# Designing a minibinder for a UPF0033 domain-containing protein

The target is a UPF0033 domain-containing protein from Alphaproteobacteria.

Target sequence: MDDQGDMILDLRGVRCPQPVLRAKKALRNVPVGGALVLECTDPLTVIDIPHFVNQTGHHLSDQSQREQLYIFRIVKQR

Starting binder: GLSDEELDAFARVVAELVRPYMSLTMAAVVGILSDGAAEMLRAGASRREISSEKYFDSAVLMAFGAERDNARESLDDIFDLALAEVEDER

Predicted starting complex, target first:
């Protein structure tokens, strides 16, 4: 849990398409308006996660990268 | 549920839908497969009838390429999540 009470999902070492699937599963447990943070190392997540968020109608409120760590913050819309 | 012929037809339709879109992201492929699986489940297929074993060679290979171990796990997850979504609708 980070400073904002976001759910954090550790996806380091997890290869696509599994990050999308695990995010989809975790979002079932996130309340509307809540956020899910993904910590990924597969560079394909830079393409896959934004696409998934756009296709599902959720909101990608933050996307950052530190070395080989790609971090995405998804806000559940419905 | 659905007959073996109907289940085979589903796998062929999914494979044909993804084949011309080889530039699709894996997220897009996940969405197409999820929607199809949910439709089959709503039509009366059981989770067992749409098992990854029956659809693996066609749809999974076309959708996820050469990584079969990840592909089988991913297809199973897609179907499990589709079932959960359909059950939530009841």
């Amino acid at each position: 849990m980070d400073d904002q009470g976001d759910m954090i999902l550790d996806l380091r070492g997890v290869r696509c398409p599994q990050p999308v699937l695990r995010a989809k599963k975790a979002l079932r447990n996130v309340p509307v308006g809540g956020a899910l943070v993904l910590e990924c190392t597969d560079p394909l997540t830079v393409i896959d996660i934004p696409h998934f968020v756009n296709q599902t109608g959720h909101h990608l409120s933050d996307q950052s990268q530190r070395e080989q760590l790609y971090i995405f913050r998804i806000v559940k819309q419905r | 549920g659905l007959s073996d012929e109907e289940l085979d037809a589903f796998a062929r339709v999914v494979a044909e839908l993804v084949r011309p879109y080889m530039s699709l992201t894996m997220a897009a492929v996940v969405g197409i497969l999820s929607d199809g699986a949910a439709e089959m489940l709503r039509a009366g297929a059981s989770r067992r009838e749409i098992s990854s074993e029956k659809y693996f060679d066609s749809a999974v290979l076309m959708a996820f390429g050469a990584e079969r171990d990840n592909a089988r796990e991913s297809l199973d997850d897609i179907f499990d999540l589709a079932l959960a979504e359909v059950e939530d609708e009841r």

Every structure and outcome here is a computed prediction, and none has been confirmed by experiment.

Design 1. What do E67→H and N70→T do to the starting binder, our first baseline? Its loop residue E67 forms a salt bridge with target R15, while N70 in helix 4 hydrogen-bonds to the backbone of target C16. Prediction: The pair is expected to weaken binding and is dropped. No reliable bound structure emerges. Losing either polar link could be responsible.

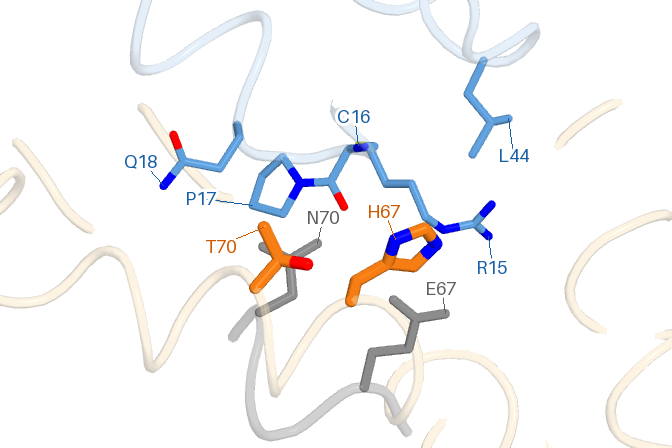
E67→H and N70→T near target R15, C16, P17 and Q18, with old side chains in gray, new ones in orange and target residues in blue. Each close-up shows one of several predicted models, with close polar atoms joined by dashes; the discussion ignores those that don't recur across predictions.

Design 2. How does A28→H fare? This alanine in binder helix 2 only grazes target H51. Prediction: Predicted binding is weaker, so alanine stays. The modelled complex is too uncertain to show new contacts, though there may be little room for a large side chain here.

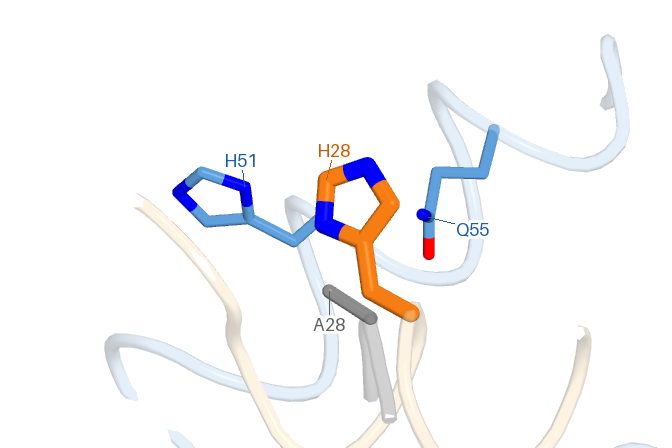
A28→H beside target H51 and Q55.

Design 3. What about S58→T with A84→L? Binder S58, in helix 3, has no lasting contact with the target, and A84, in helix 4, just reaches target R28. Prediction: This design comes out ahead and becomes the baseline. L84 rests against R28, T58 stays out of contact, and binder T25 loses its hydrogen bond to target H51. Leucine can cover the hydrocarbon stretch of an arginine, but neither change can be credited alone.

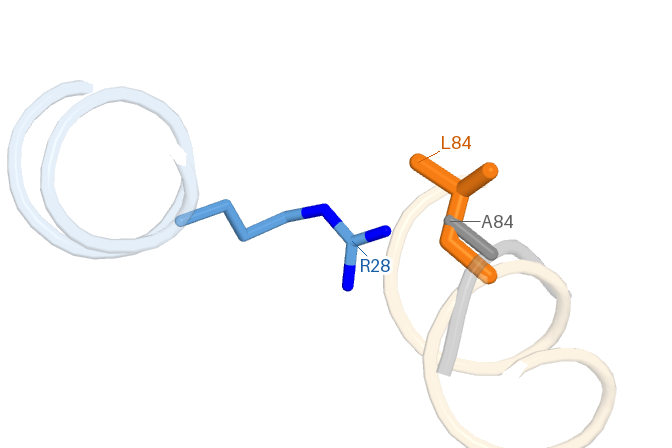
A84→L beside target R28.

Design 4. What follows from reversing a charge with E85→K? This residue in binder helix 4 paired with target K24 at the start, but in the baseline it only brushes target R28. Prediction: The change is predicted to be very damaging and is discarded. There is no dependable structure to inspect, but repulsion from the positively charged K24 and R28 is a plausible cause.

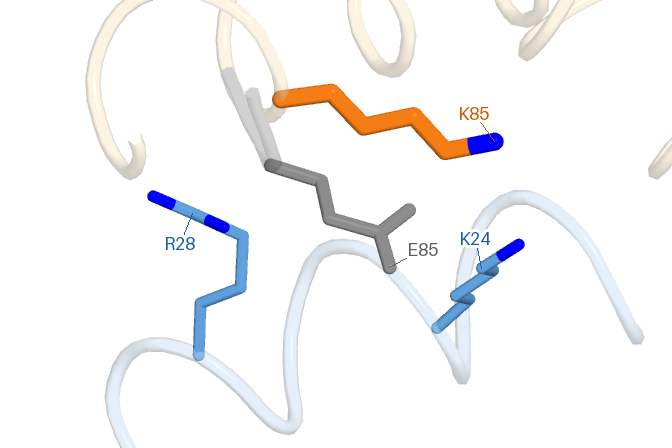
E85→K with target K24 and R28.

Design 5. Do L7→M and G31→A shift the balance? Binder L7, in helix 1, makes no consistent target contact, while G31, in helix 2, lightly touches target Q55. Prediction: Predicted binding is about the same, and the baseline stands. M7 remains out of contact and A31 still only skims Q55, so the target probably meets much the same surface.

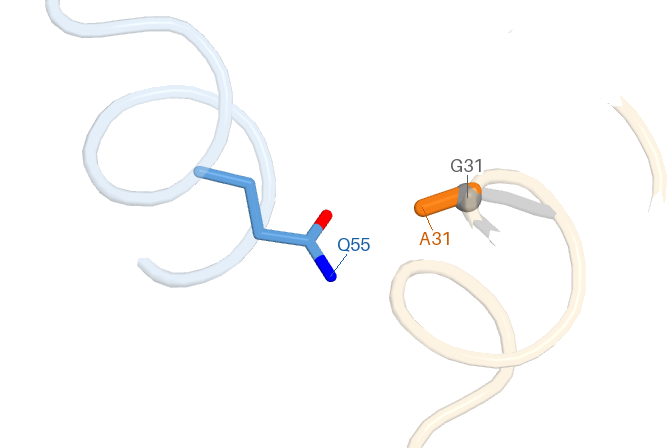
G31→A next to target Q55.

Design 6. What happens with L17→F and F64→N? Binder L17, in helix 1, does not regularly meet the target, whereas F64, in helix 3, lies against target P17. Prediction: The pair is predicted to boost binding and is carried forward. Neither new residue holds a target contact. Binder T25 now leans on target H51, while binder E73 and D77 lose their packing against target Q18 and L21, respectively. These contacts do not readily explain the gain.

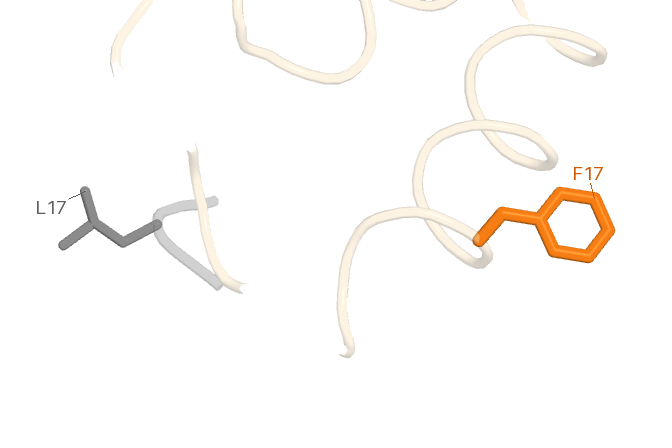
L17→F, with the old binder overlaid on the new pose and no target residue near enough to draw.

Design 7. How do A66→V and D77→S compare with the baseline? The binder's loop residue A66 grazes target P17, and D77, in helix 4, hydrogen-bonds to target Q18. Prediction: Predicted binding is stronger, and both changes are kept. V66 and binder V30 now nestle against P17, while S77 retains the Q18 bond and also meets target L21. Better coverage of this nonpolar patch probably helps, though each change's share is unknown.

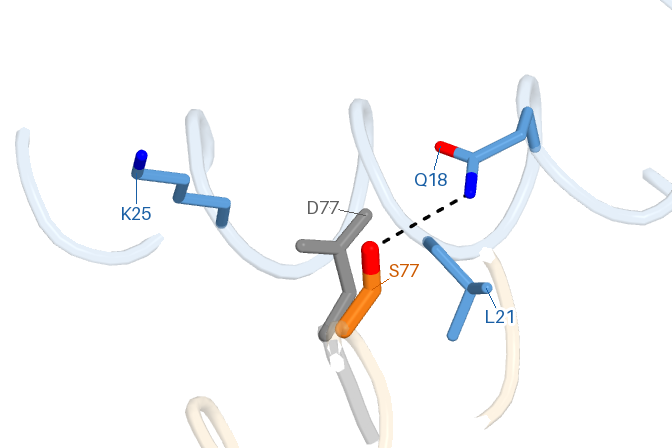
D77→S among target Q18, L21 and K25.

Design 8. What does adding a hydroxyl through A27→S do? In binder helix 2, A27 sits against target D48, H51 and F52, and its backbone hydrogen-bonds to D48. Prediction: Serine is predicted to be tolerated, with no real gain, so alanine remains. S27 keeps the D48 and H51 contacts and adds a hydrogen bond to H51, but loses F52. The two effects may cancel.

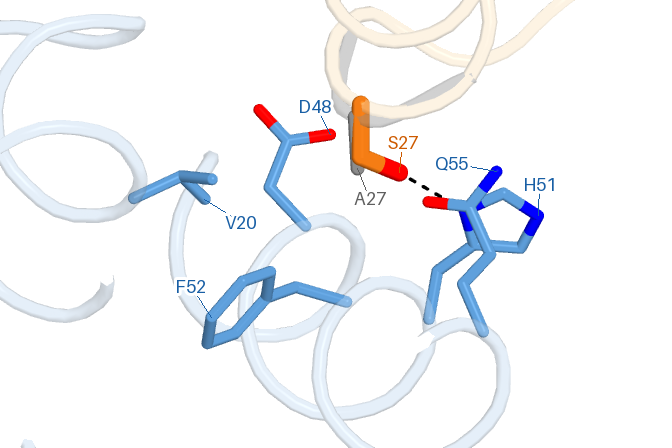
A27→S with target V20, D48, H51, F52 and Q55.

Design 9. What is the effect of L81→V? In binder helix 4, L81 spans target L21, K24 and K25. Prediction: The design comes out far behind, and leucine stays. V81 touches both lysines but no longer L21. Binder V30 gains contact with L21, and binder E73 a backbone hydrogen bond with target Q18, but these apparently cannot replace leucine's longer reach.

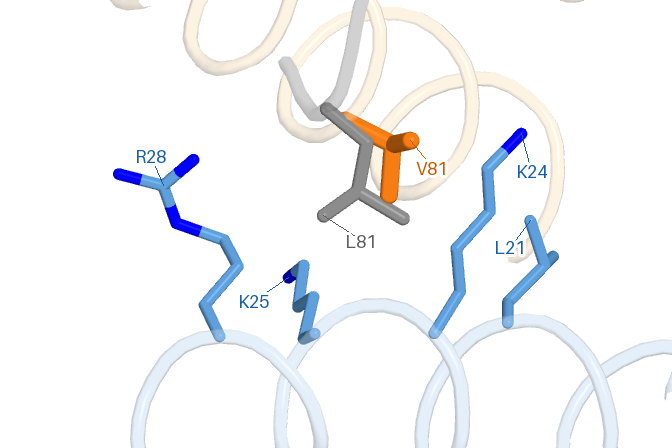
L81→V facing target L21, K24, K25 and R28.

Design 10. What if L84→A restores the original residue? Binder L84, in helix 4, currently lies along target R28. Prediction: The two come out about level, and the baseline keeps L84. Alanine hardly reaches R28, which suggests that this packing adds little, at least in the present baseline.

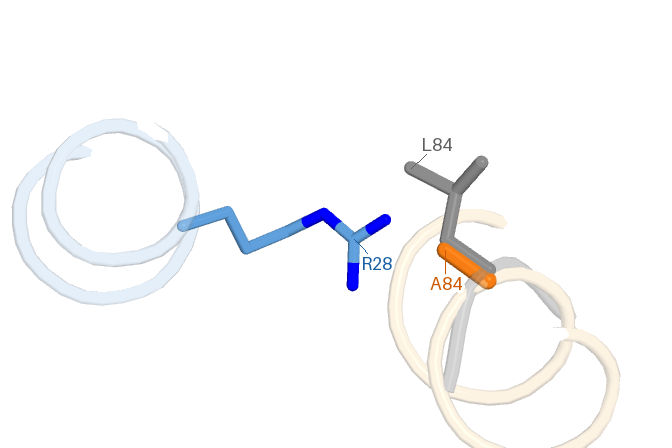
L84→A beside target R28.

Design 11. How does T25→P play out? Binder T25, in the loop just before helix 2, contacts target I47 and H51. Prediction: Proline is predicted to strengthen binding greatly and joins the baseline. P25 keeps only the H51 contact, binder V30 settles against target L21, and binder S74 stops packing against target P17. Proline restricts the backbone and often suits the start of a helix, so it may hold this segment in a shape that fits the target.

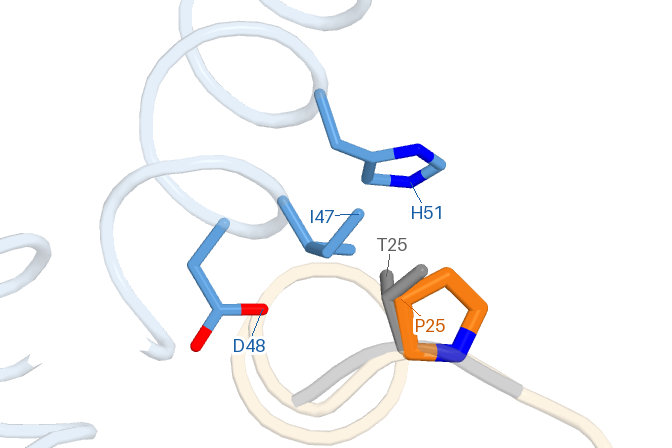
T25→P near target I47, D48 and H51.

Design 12. What do two lysines, A28→K and D88→K, bring? Binder A28 now sits against target H51, and D88, in helix 4, forms a salt bridge with target R28. Prediction: Predicted binding is much weaker, and neither is kept. K28 leaves H51 and only brushes target Q55, while K88 scarcely meets R28. Binder S74 regains contact with target P17. Replacing an attraction with like charges probably hurts, and bulk at binder position 28 may add to the cost.

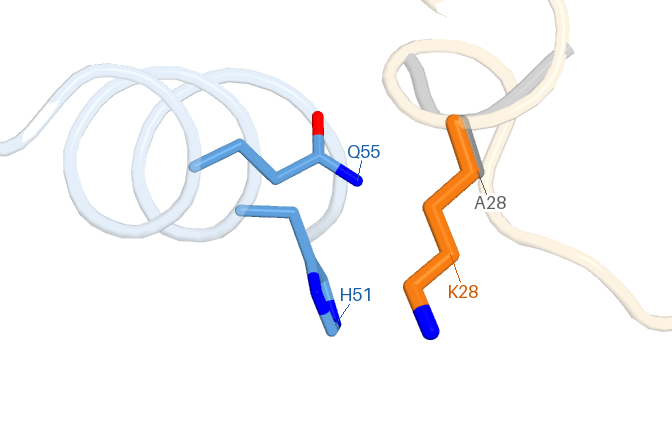
A28→K beside target H51 and Q55.

Design 13. Does V13→E make a difference? V13, in binder helix 1, has no persistent target contact. Prediction: Computed binding is essentially unchanged, and valine is retained. The glutamate also stays clear of the target, which likely explains the indifference.

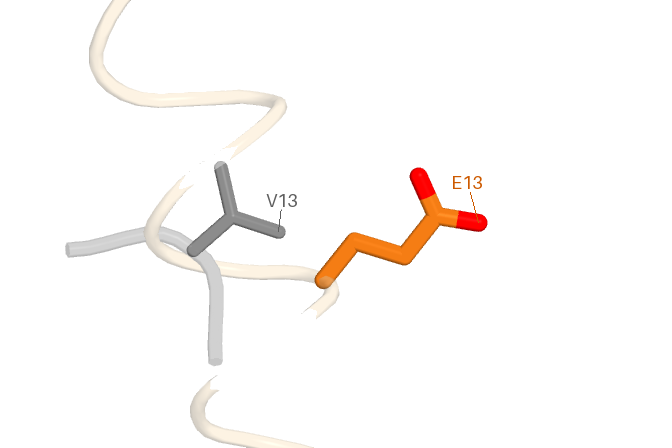
V13→E, with no target residue close enough to show.

Design 14. What comes of N70→F? This asparagine in binder helix 4 hydrogen-bonds to the backbone of target C16. Prediction: The change is predicted to diminish binding and is set aside. The ring touches target R15, P17 and Q18 but cannot supply that bond. Binder E73 also loses its salt bridge to target R22, and binder S77 its contact with target L21. A well-placed polar group seems to be worth more here than added surface.

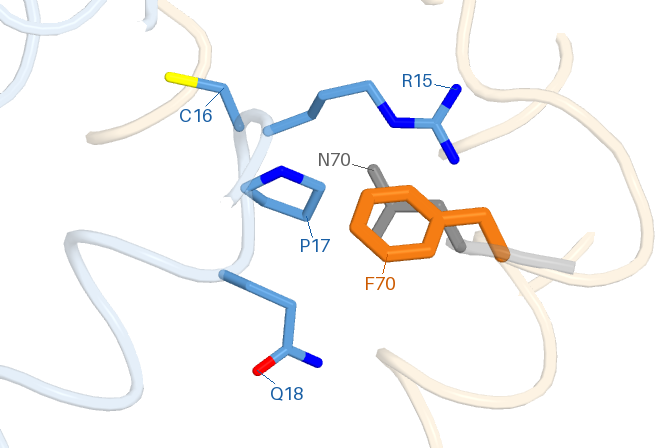
N70→F with target R15, C16, P17 and Q18.

Design 15. How does helix 4 respond to L81→E with L84→Q? Binder L81 covers target L21, K24 and K25, and L84 meets target R28. Prediction: This design falls far behind, so both leucines stay. E81 keeps K25 and forms a salt bridge with R28, but loses L21 and K24, while Q84 still lies against R28. Given designs 9 and 10, lost nonpolar packing at position 81 is the likelier cause.

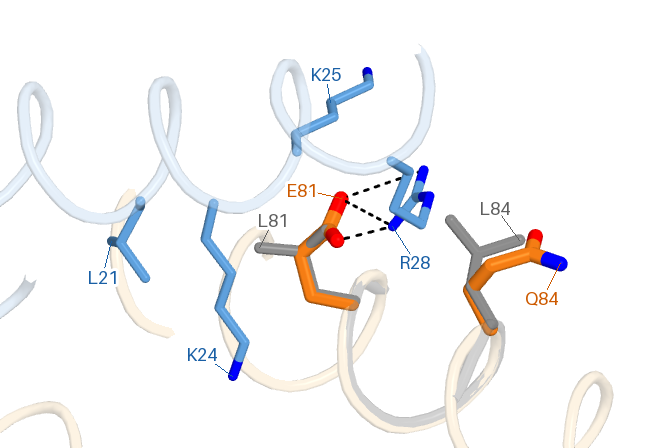
L81→E and L84→Q opposite target L21, K24, K25 and R28.

Design 16. What does D88→G do on its own? Near the end of binder helix 4, D88 pairs with target R28. Prediction: Glycine is predicted to weaken binding sharply, and aspartate stays. G88 has no stable target contact, although binder S74 picks up target P17. The lost salt bridge is the probable cause, and glycine may also loosen the helix.

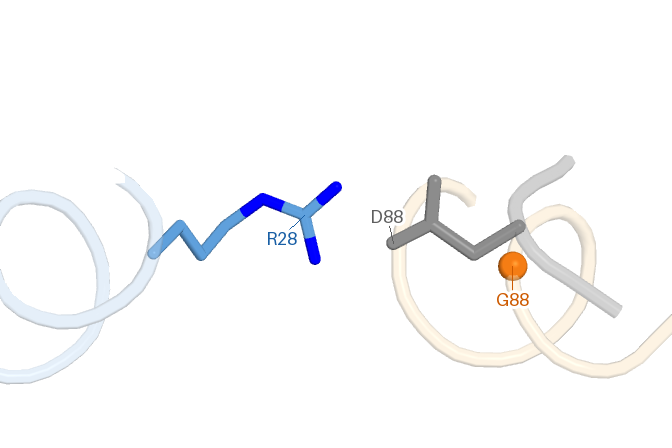
D88→G beside target R28.

Design 17. Where do S74→A and D88→E lead? In binder helix 4, S74 hydrogen-bonds to target Q18, and D88 bridges to target R28. Prediction: Predicted binding is weaker, leaving the baseline as it is. E88 preserves the salt bridge and A74 rests on target P17, but Q18 loses its hydrogen bonds to both binder positions 74 and 77. That loss may explain the result, though the longer acid could contribute.

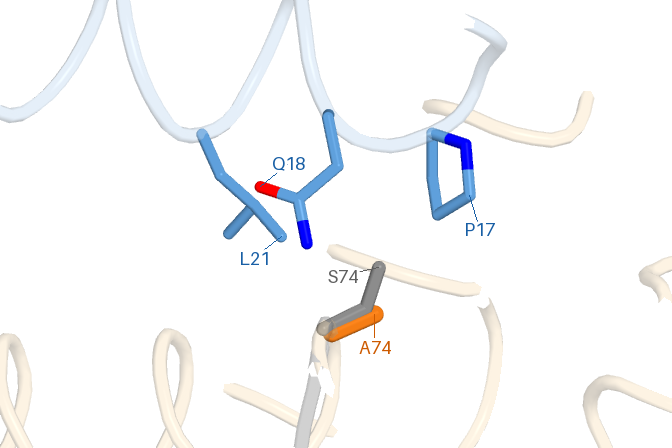
S74→A near target P17, Q18 and L21.

The best overall is design 11, which comes out far ahead of the starting binder and has a confidently predicted interface. It carries L17→F, T25→P, S58→T, F64→N, A66→V, D77→S and A84→L.

Final binder: GLSDEELDAFARVVAEFVRPYMSLPMAAVVGILSDGAAEMLRAGASRREISSEKYFDTAVLMANGVERDNARESLDSIFDLALLEVEDER

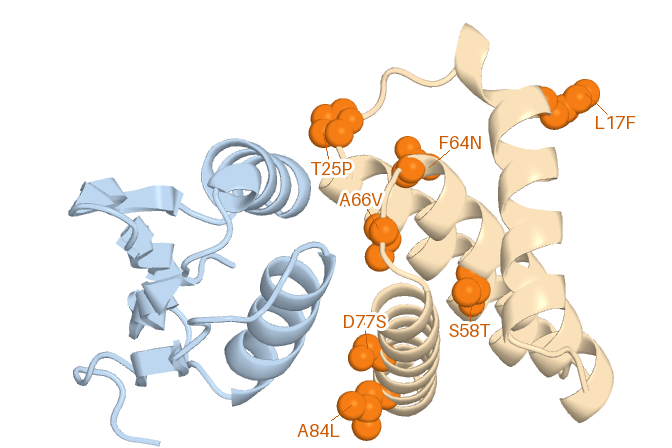
The final complex, with the target in pale blue, the binder in pale orange and side chains that differ from the start as orange spheres.

So what does this target want? The predictions favor nonpolar cover for target P17 and L21, supplied by binder M26, V30, V66, I78 and L81. Position 81 appears to need leucine's reach, whereas position 84 tolerates alanine. Beside target D48 and H51, they favor proline at binder position 25, the clearest gain from a single change, with alanine or serine at 27 and alanine at 28.

Around that patch, the favored binder offers matching polar groups: N70 for the backbone of target C16, and S74 and S77 for target Q18. Its acids E67, E73 and D88 pair with target R15, R22 and R28, respectively, with the strongest evidence for D88. The predictions argue against lysines facing target K24 and R28, removing the acid at binder position 88, large side chains at binder position 28, a shorter or charged residue at 81, and trading the hydrogen bonds at 70 or 74 for nonpolar contact.